User: What is the target, and where does the binder sit?

Target sequence: MKYPKNLLLRQVQDRVSLACQVDPTGHAHGCHITDGRYMEFNQTALVFVEHAIFNPALQNGHPVKDDHYTLHINFRVK

Starting nanobody: QVQLQESGGGLVQAGGSLRLSCAASGSTSGISSMGWYRQAPGKQREFVAISAGLITAYAGSVKGRFTISRDNAKNTVYLQMNSLEPEDTAVYYCNVLVRGRKYWGQGTQVTVSA

Model: The target is the energy transducer TonB from Gluconobacter, possibly just one domain of it. The nanobody's CDR2 runs along the target strand around His72 and Asn74, pairing backbone to backbone, while nearby side chains meet target Tyr3, Phe48 and Ile53. Numbering is sequential along each chain, rather than by an antibody scheme. All structures and binding effects here are predicted from modelled interfaces, not measured.

User: Are the binder edits Ser32Thr, Leu54Arg and Lys102Arg, taken together, harmful or helpful to the complex?

Model: Helpful, the predictions say, so this becomes the best design so far. Like the leucine, Arg54 touches target Tyr3 and pairs with Arg76's backbone, but its longer side chain also reaches Leu8 and Val77, and it hydrogen-bonds to Val77's backbone. Binder Arg102 trades contact with target Ile53 for a hydrogen bond to Ala52's backbone. Position 32 has no lasting contact either way. No single edit can claim the gain.

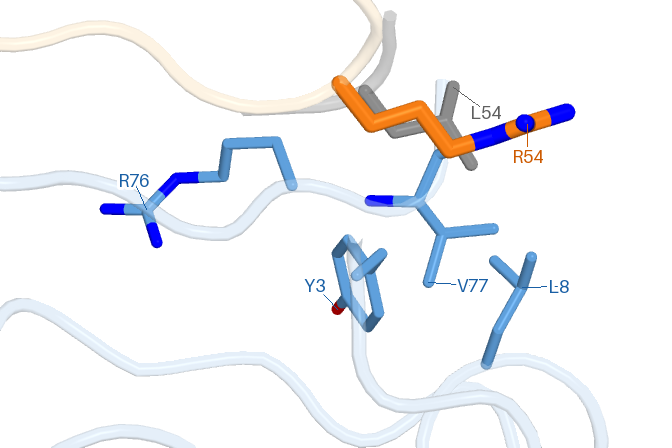
Leu54Arg is shown with the old side chain gray, the new one orange, and target Tyr3, Leu8, Arg76 and Val77 blue. In every panel, a dashed line is a polar contact in that particular model; only those that persist from model to model count as bonds in the text.

User: What do Ser33Val and Ala52Thr do to affinity?

Model: They raise predicted affinity, and both carry forward. Val33 in CDR1 rests against target His51, where serine had no stable contact. Thr52 in CDR2 keeps alanine's contact with target Phe48 and adds Met1. The slightly bulkier side chains may fill space better, though the pose also shifts, moving binder Phe47 onto target Phe54.

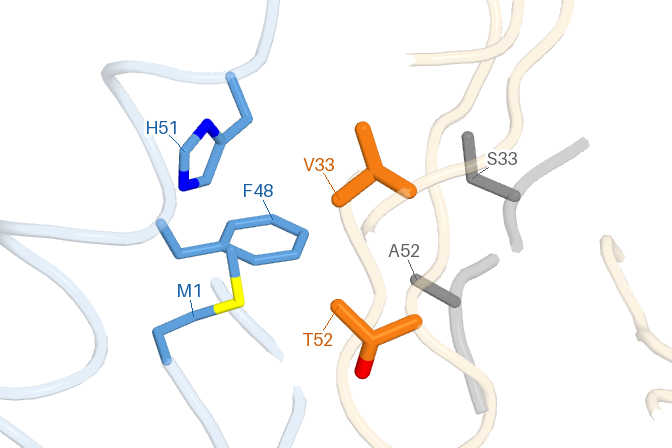
Ala52Thr and Ser33Val are shown with target Met1, Phe48 and His51.

User: Does Arg54Ile lose or gain affinity relative to the best design so far?

Model: It is predicted to lose a great deal, and no reliable binding arrangement emerges. Isoleucine lacks arginine's reach toward target Leu8 and Val77 and its polar tip, which may contribute.

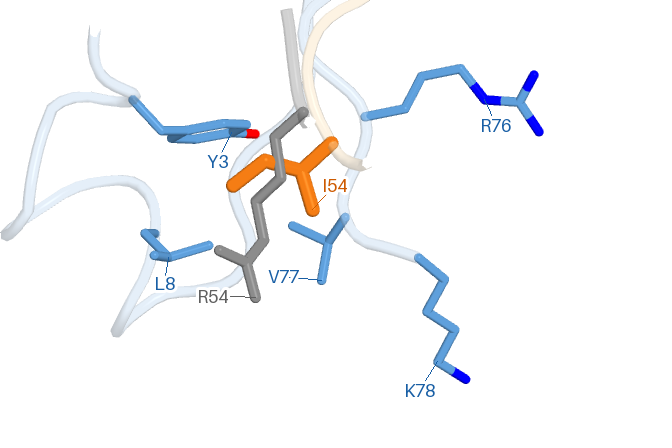
Arg54Ile is shown with target Tyr3, Leu8, Arg76 and Val77.

User: Is Arg54Thr harmful or helpful?

Model: Harmful in the model, though less so than isoleucine. Thr54 retains target Tyr3 and the backbone pairing with Arg76, but loses Leu8 and Val77, suggesting that arginine's reach matters. The contacts don't explain why isoleucine fares worse still.

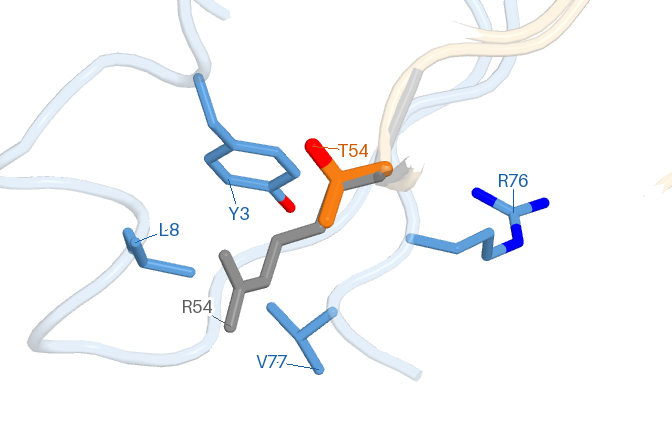
Arg54Thr is shown with target Tyr3, Leu8, Arg76 and Val77.

User: What do Ile50Val, Tyr58Arg and Leu97Met do to affinity?

Model: They reduce predicted affinity. The pose shifts: binder Val50 keeps target Phe48 but exchanges Ala52 for Ile53, and Met97 in CDR3 only grazes target His51, which leucine sat against. Binder Arg58 pairs with target His72's backbone but brings positive charge near target Arg15. Repulsion or looser packing could be responsible.

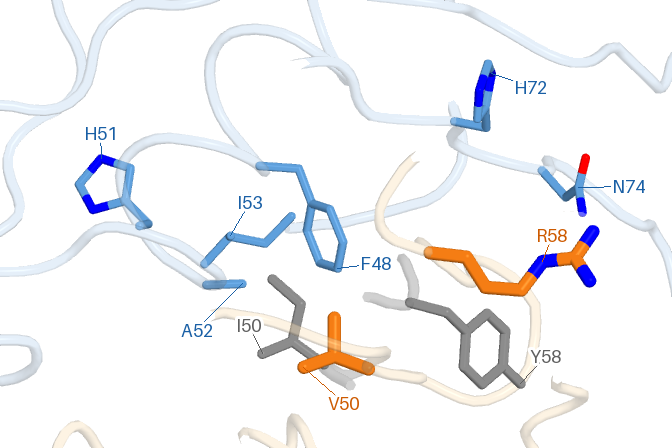
Ile50Val and Tyr58Arg are shown with target Phe48, Ala52, Ile53 and His72.

User: Does Thr56Ile lose or gain affinity?

Model: It loses predicted affinity. The binder's backbone still bonds to target Asn74, but the side-chain hydrogen bond disappears. Isoleucine is branched like threonine but has no hydroxyl, which may suit this polar neighbour less well.

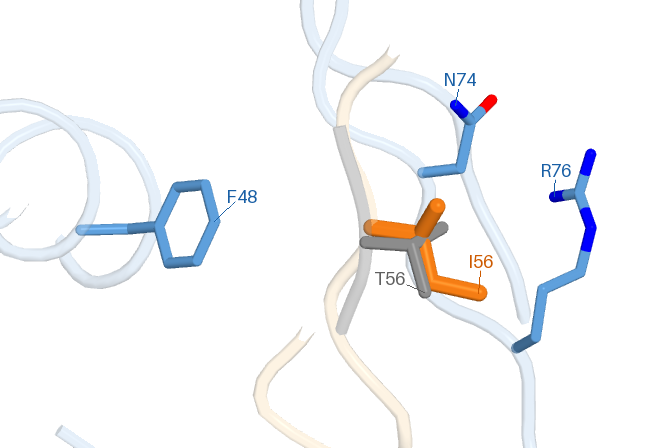
Thr56Ile is shown with target Phe48, Asn74 and Arg76.

User: Are Ile55Met, Tyr58Thr and Arg102Leu harmful or helpful?

Model: Very harmful by prediction, leaving no dependable model of the complex. In the best design so far, Ile55 nestles among target Tyr3, Phe48 and Phe75, Tyr58 only brushes the target, and Arg102 touches target Ile53 and bonds to His51's backbone. Leucine's side chain cannot make that bond, but the blame can't be apportioned.

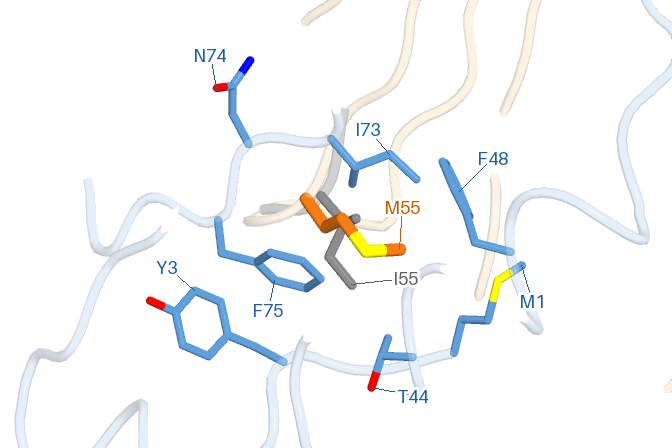
Ile55Met is shown with target Tyr3, Phe48 and Phe75.

User: What does Ile55Pro do to affinity?

Model: It sharply reduces predicted affinity. Pro55 still touches target Phe48 and Phe75 but loses Tyr3. Its neighbours suffer too: binder Arg54 loses its backbone pairing with target Arg76, and Thr56 its side-chain bond to Asn74. Proline's rigid ring and missing backbone NH probably disturb the strand pairing.

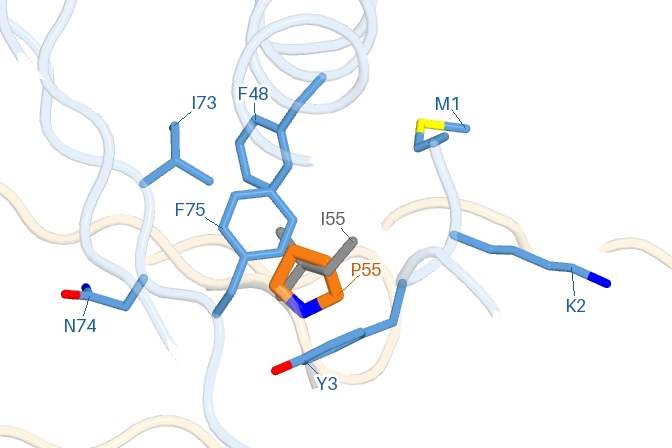
Ile55Pro is shown with target Tyr3, Phe48, Asn74 and Phe75.

User: Does Tyr58Trp lose or gain affinity?

Model: It loses, according to the model. Tryptophan leans on target Asn74, which tyrosine only skimmed, but binder Thr56 gives up hydrogen bonds to that same residue. The larger ring may crowd a polar spot.

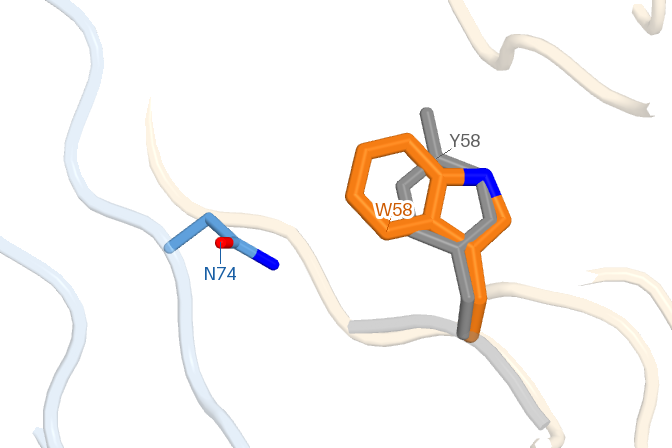
Tyr58Trp is shown with target Asn74.

User: Are Arg54Gln, Ile55Leu and Tyr58Gly harmful or helpful?

Model: Strongly harmful in the prediction, with no trustworthy placement of the binder. Glutamine shortens the reach toward target Val77, leucine changes the shape facing the target's aromatic rings, and glycine makes CDR2 more flexible. Any of these could contribute.

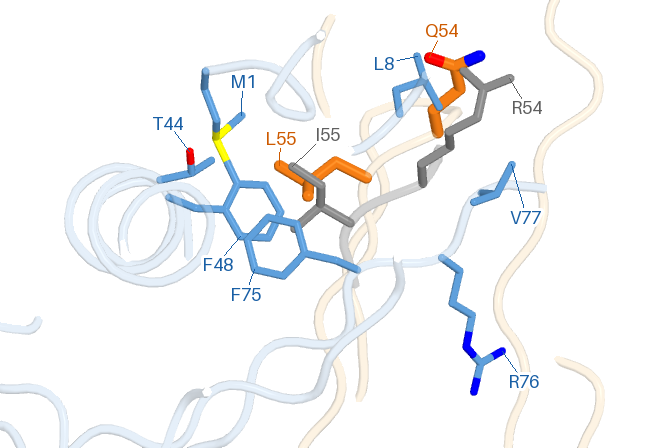
Ile55Leu and Arg54Gln are shown with target Leu8, Phe48, Phe75 and Val77.

User: What do Val33Thr and Leu97Phe do to affinity?

Model: They greatly reduce predicted affinity. Both original side chains lie against target His51, while neither replacement keeps a lasting contact. The pose shifts, and binder Tyr37 loses its packing against target Ile53. Modest aliphatic groups may suit His51 better than a hydroxyl or a bulky ring, though these edits aren't separated.

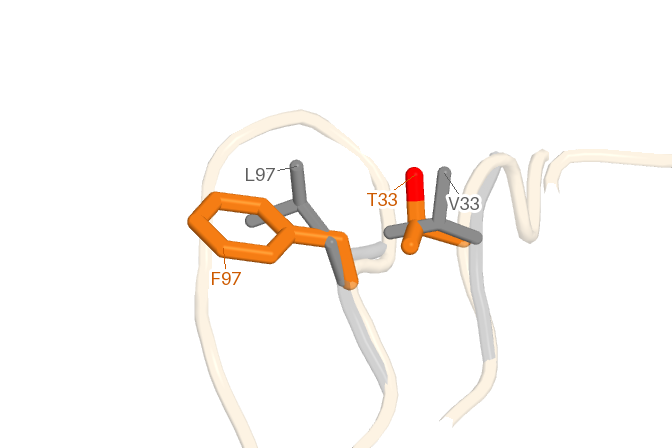
Val33Thr and Leu97Phe are shown with the old binder laid onto the new pose, and no target residue close enough to draw.

User: Does the variant with Thr52Ser, Ile55Ser and Tyr58Arg lose or gain affinity?

Model: It is expected to lose heavily, and the model finds no convincing complex. The serines strip away nonpolar surface that met target Phe48, and arginine may again approach target Arg15. These are possible causes only.

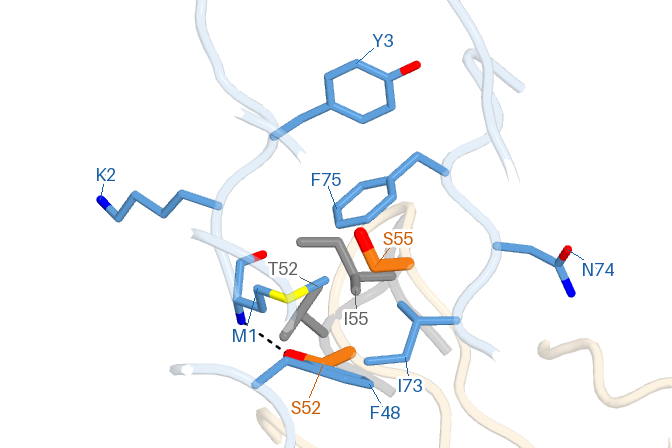
Ile55Ser and Thr52Ser are shown with target Met1, Tyr3, Phe48 and Phe75.

User: Are Arg54Thr, Ile55Asp and Arg102Leu harmful or helpful?

Model: Very harmful, as computed, with no reliable pose. Arg54Thr was already unfavorable alone. Aspartate would add a charge among the target's aromatic rings, usually a costly move, and leucine would forfeit the bond to target His51.

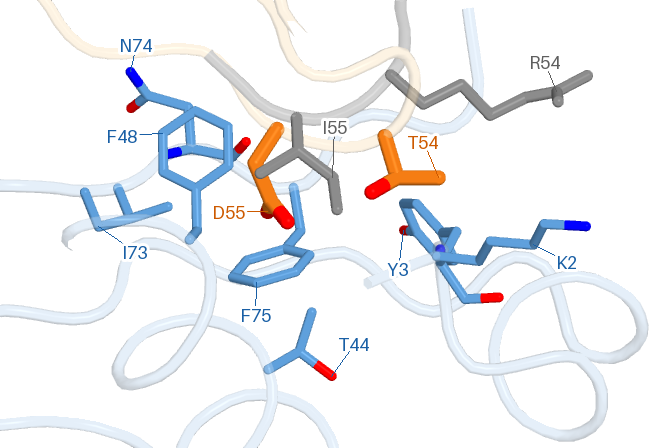
Ile55Asp and Arg54Thr are laid onto the earlier design's pose, with target Tyr3, Phe48 and Phe75.

User: What does Arg102Tyr do to affinity?

Model: It reduces predicted affinity drastically, and the binder's placement becomes uncertain. Arginine's flexible chain can lie along target Ile53 while its tip bonds to His51's backbone. A rigid ring probably cannot do both.

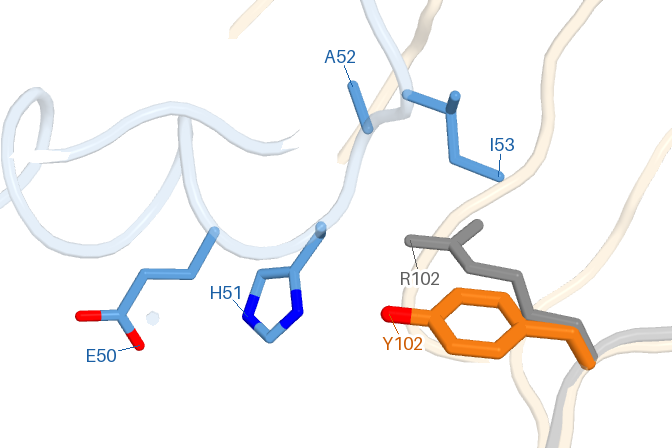
Arg102Tyr is laid onto the earlier design's pose, with target His51, Ala52 and Ile53.

User: Does the variant with Arg54Gly, Ile55Met and Thr56Gln lose or gain affinity?

Model: It loses a lot in the prediction, and no credible complex forms. These edits replace consecutive CDR2 residues that lie along target Asn74 to Val77, so the strand's fit may be disrupted, without any one edit being singled out.

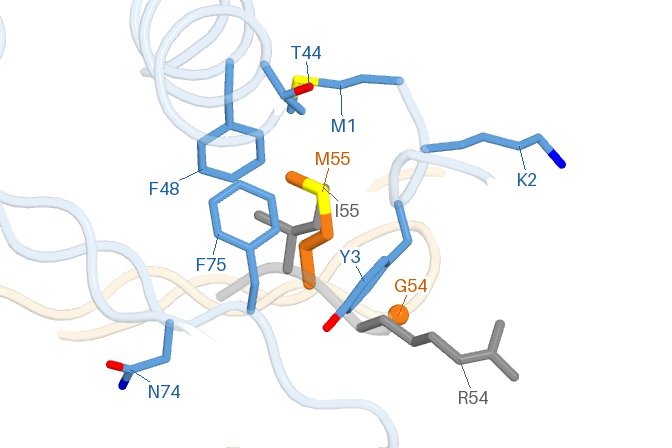
Ile55Met and Arg54Gly are shown with target Tyr3, Phe48, Asn74 and Phe75.

User: Is Ala57Leu harmful or helpful?

Model: Helpful, by prediction, making this the best design so far. Alanine only skimmed the target, whereas leucine settles against target Phe54, Leu71, His72 and Ile73, apparently filling a largely hydrophobic gap. Binder Val33 also gains target Phe48. Binder Thr56 keeps only its backbone pairing with target Asn74, so the new packing seems to outweigh the lost hydrogen bonds.

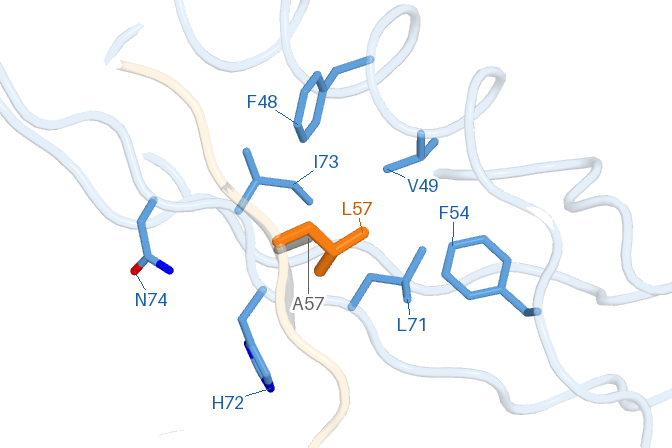
Ala57Leu is shown with target Phe54, Leu71, His72 and Ile73.

User: What does Thr56Ser do to affinity?

Model: It reduces predicted affinity substantially. The backbone pairing with target Asn74 survives, so local contacts don't explain it. Elsewhere, binder Val33 loses target Phe48 and Arg54 loses its packing against Val77. Given the isoleucine result, threonine may offer both strand-favoring branching and a small polar side chain.

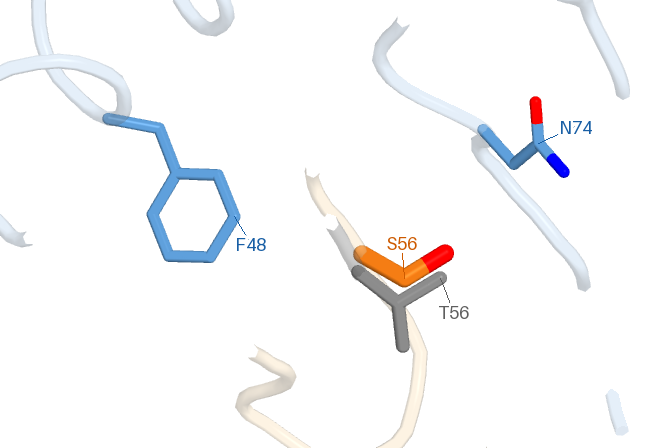
Thr56Ser is shown with target Phe48 and Asn74.

User: Does Arg54Gly lose or gain affinity?

Model: It is predicted to lose severely, with no dependable pose. Glycine leaves no side chain to meet target Tyr3, Leu8 or Val77, fitting the inference that arginine's length is valuable here.

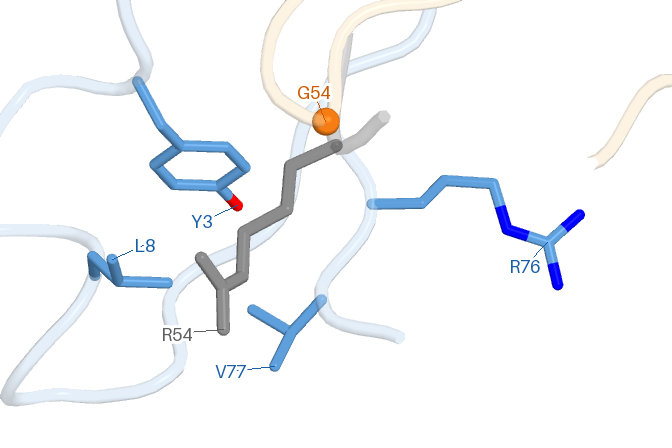
Arg54Gly is shown with target Tyr3, Leu8, Arg76 and Val77.

User: Are Ser51Leu, Thr56Lys and Tyr58Asp harmful or helpful?

Model: Very harmful in the model, which cannot place the binder reliably. Binder Ser51 only grazed target Phe48, and Tyr58 only grazed Asn74. Added bulk at 51, new charges or the loss of Thr56 could each be responsible.

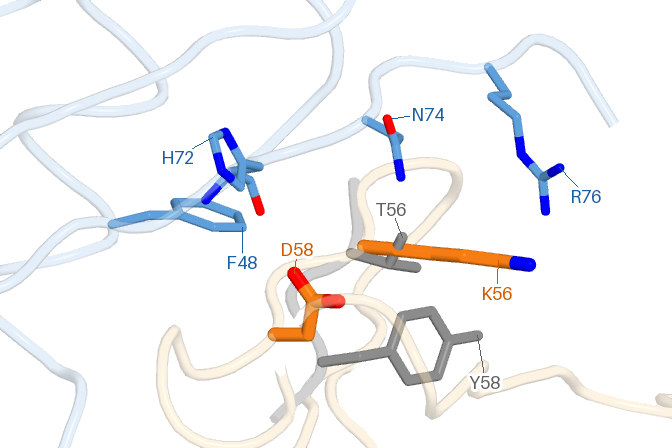
Thr56Lys and Tyr58Asp are shown with target Phe48, His72, Asn74 and Arg76.

User: Which design is best overall?

Model: The one carrying Ser32Thr, Ser33Val, Ala52Thr, Leu54Arg, Ala57Leu and Lys102Arg. It is predicted to bind far better than the starting nanobody, with a confidently modelled interface.

Final sequence: QVQLQESGGGLVQAGGSLRLSCAASGSTSGITVMGWYRQAPGKQREFVAISTGRITLYAGSVKGRFTISRDNAKNTVYLQMNSLEPEDTAVYYCNVLVRGRRYWGQGTQVTVSA

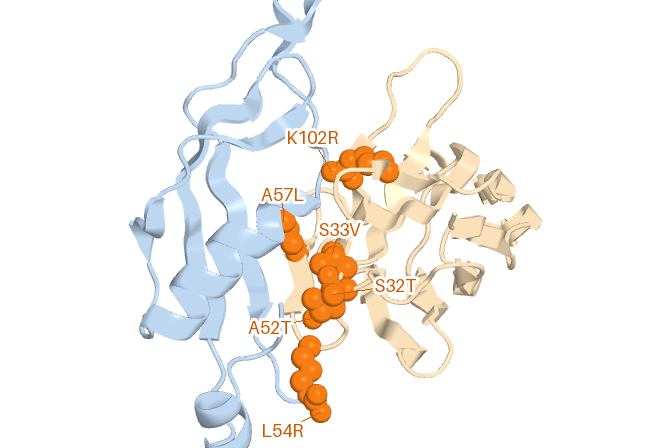
The final complex shows the target in pale blue and the binder in pale orange, with side chains that differ from the start as orange spheres.

User: What does this target want from a binder?

Model: The predictions favor a CDR2 that pairs with the backbone of target Asn74 and Arg76. Along it, they favor long Arg54 reaching target Leu8 and Val77, hydrophobic Ile55 among target Tyr3, Phe48 and Phe75, small branched Thr56, and Leu57 filling the space by target Phe54, Leu71 and Ile73.

Around target Phe48 and His51, they favor modest side chains: binder Val33, Ile50, Thr52 and Leu97, though these were changed only in groups. Binder Arg102 bonds to target His51's backbone and joins framework Tyr37 and Trp104 against target Ile53.

They disfavor shorter residues at binder position 54, proline at 55, isoleucine or serine at 56, tryptophan at 58 and tyrosine at 102. Polar residues at 55 and extra positive charge near target Arg15 also look unfavorable, but that evidence comes only from combined edits.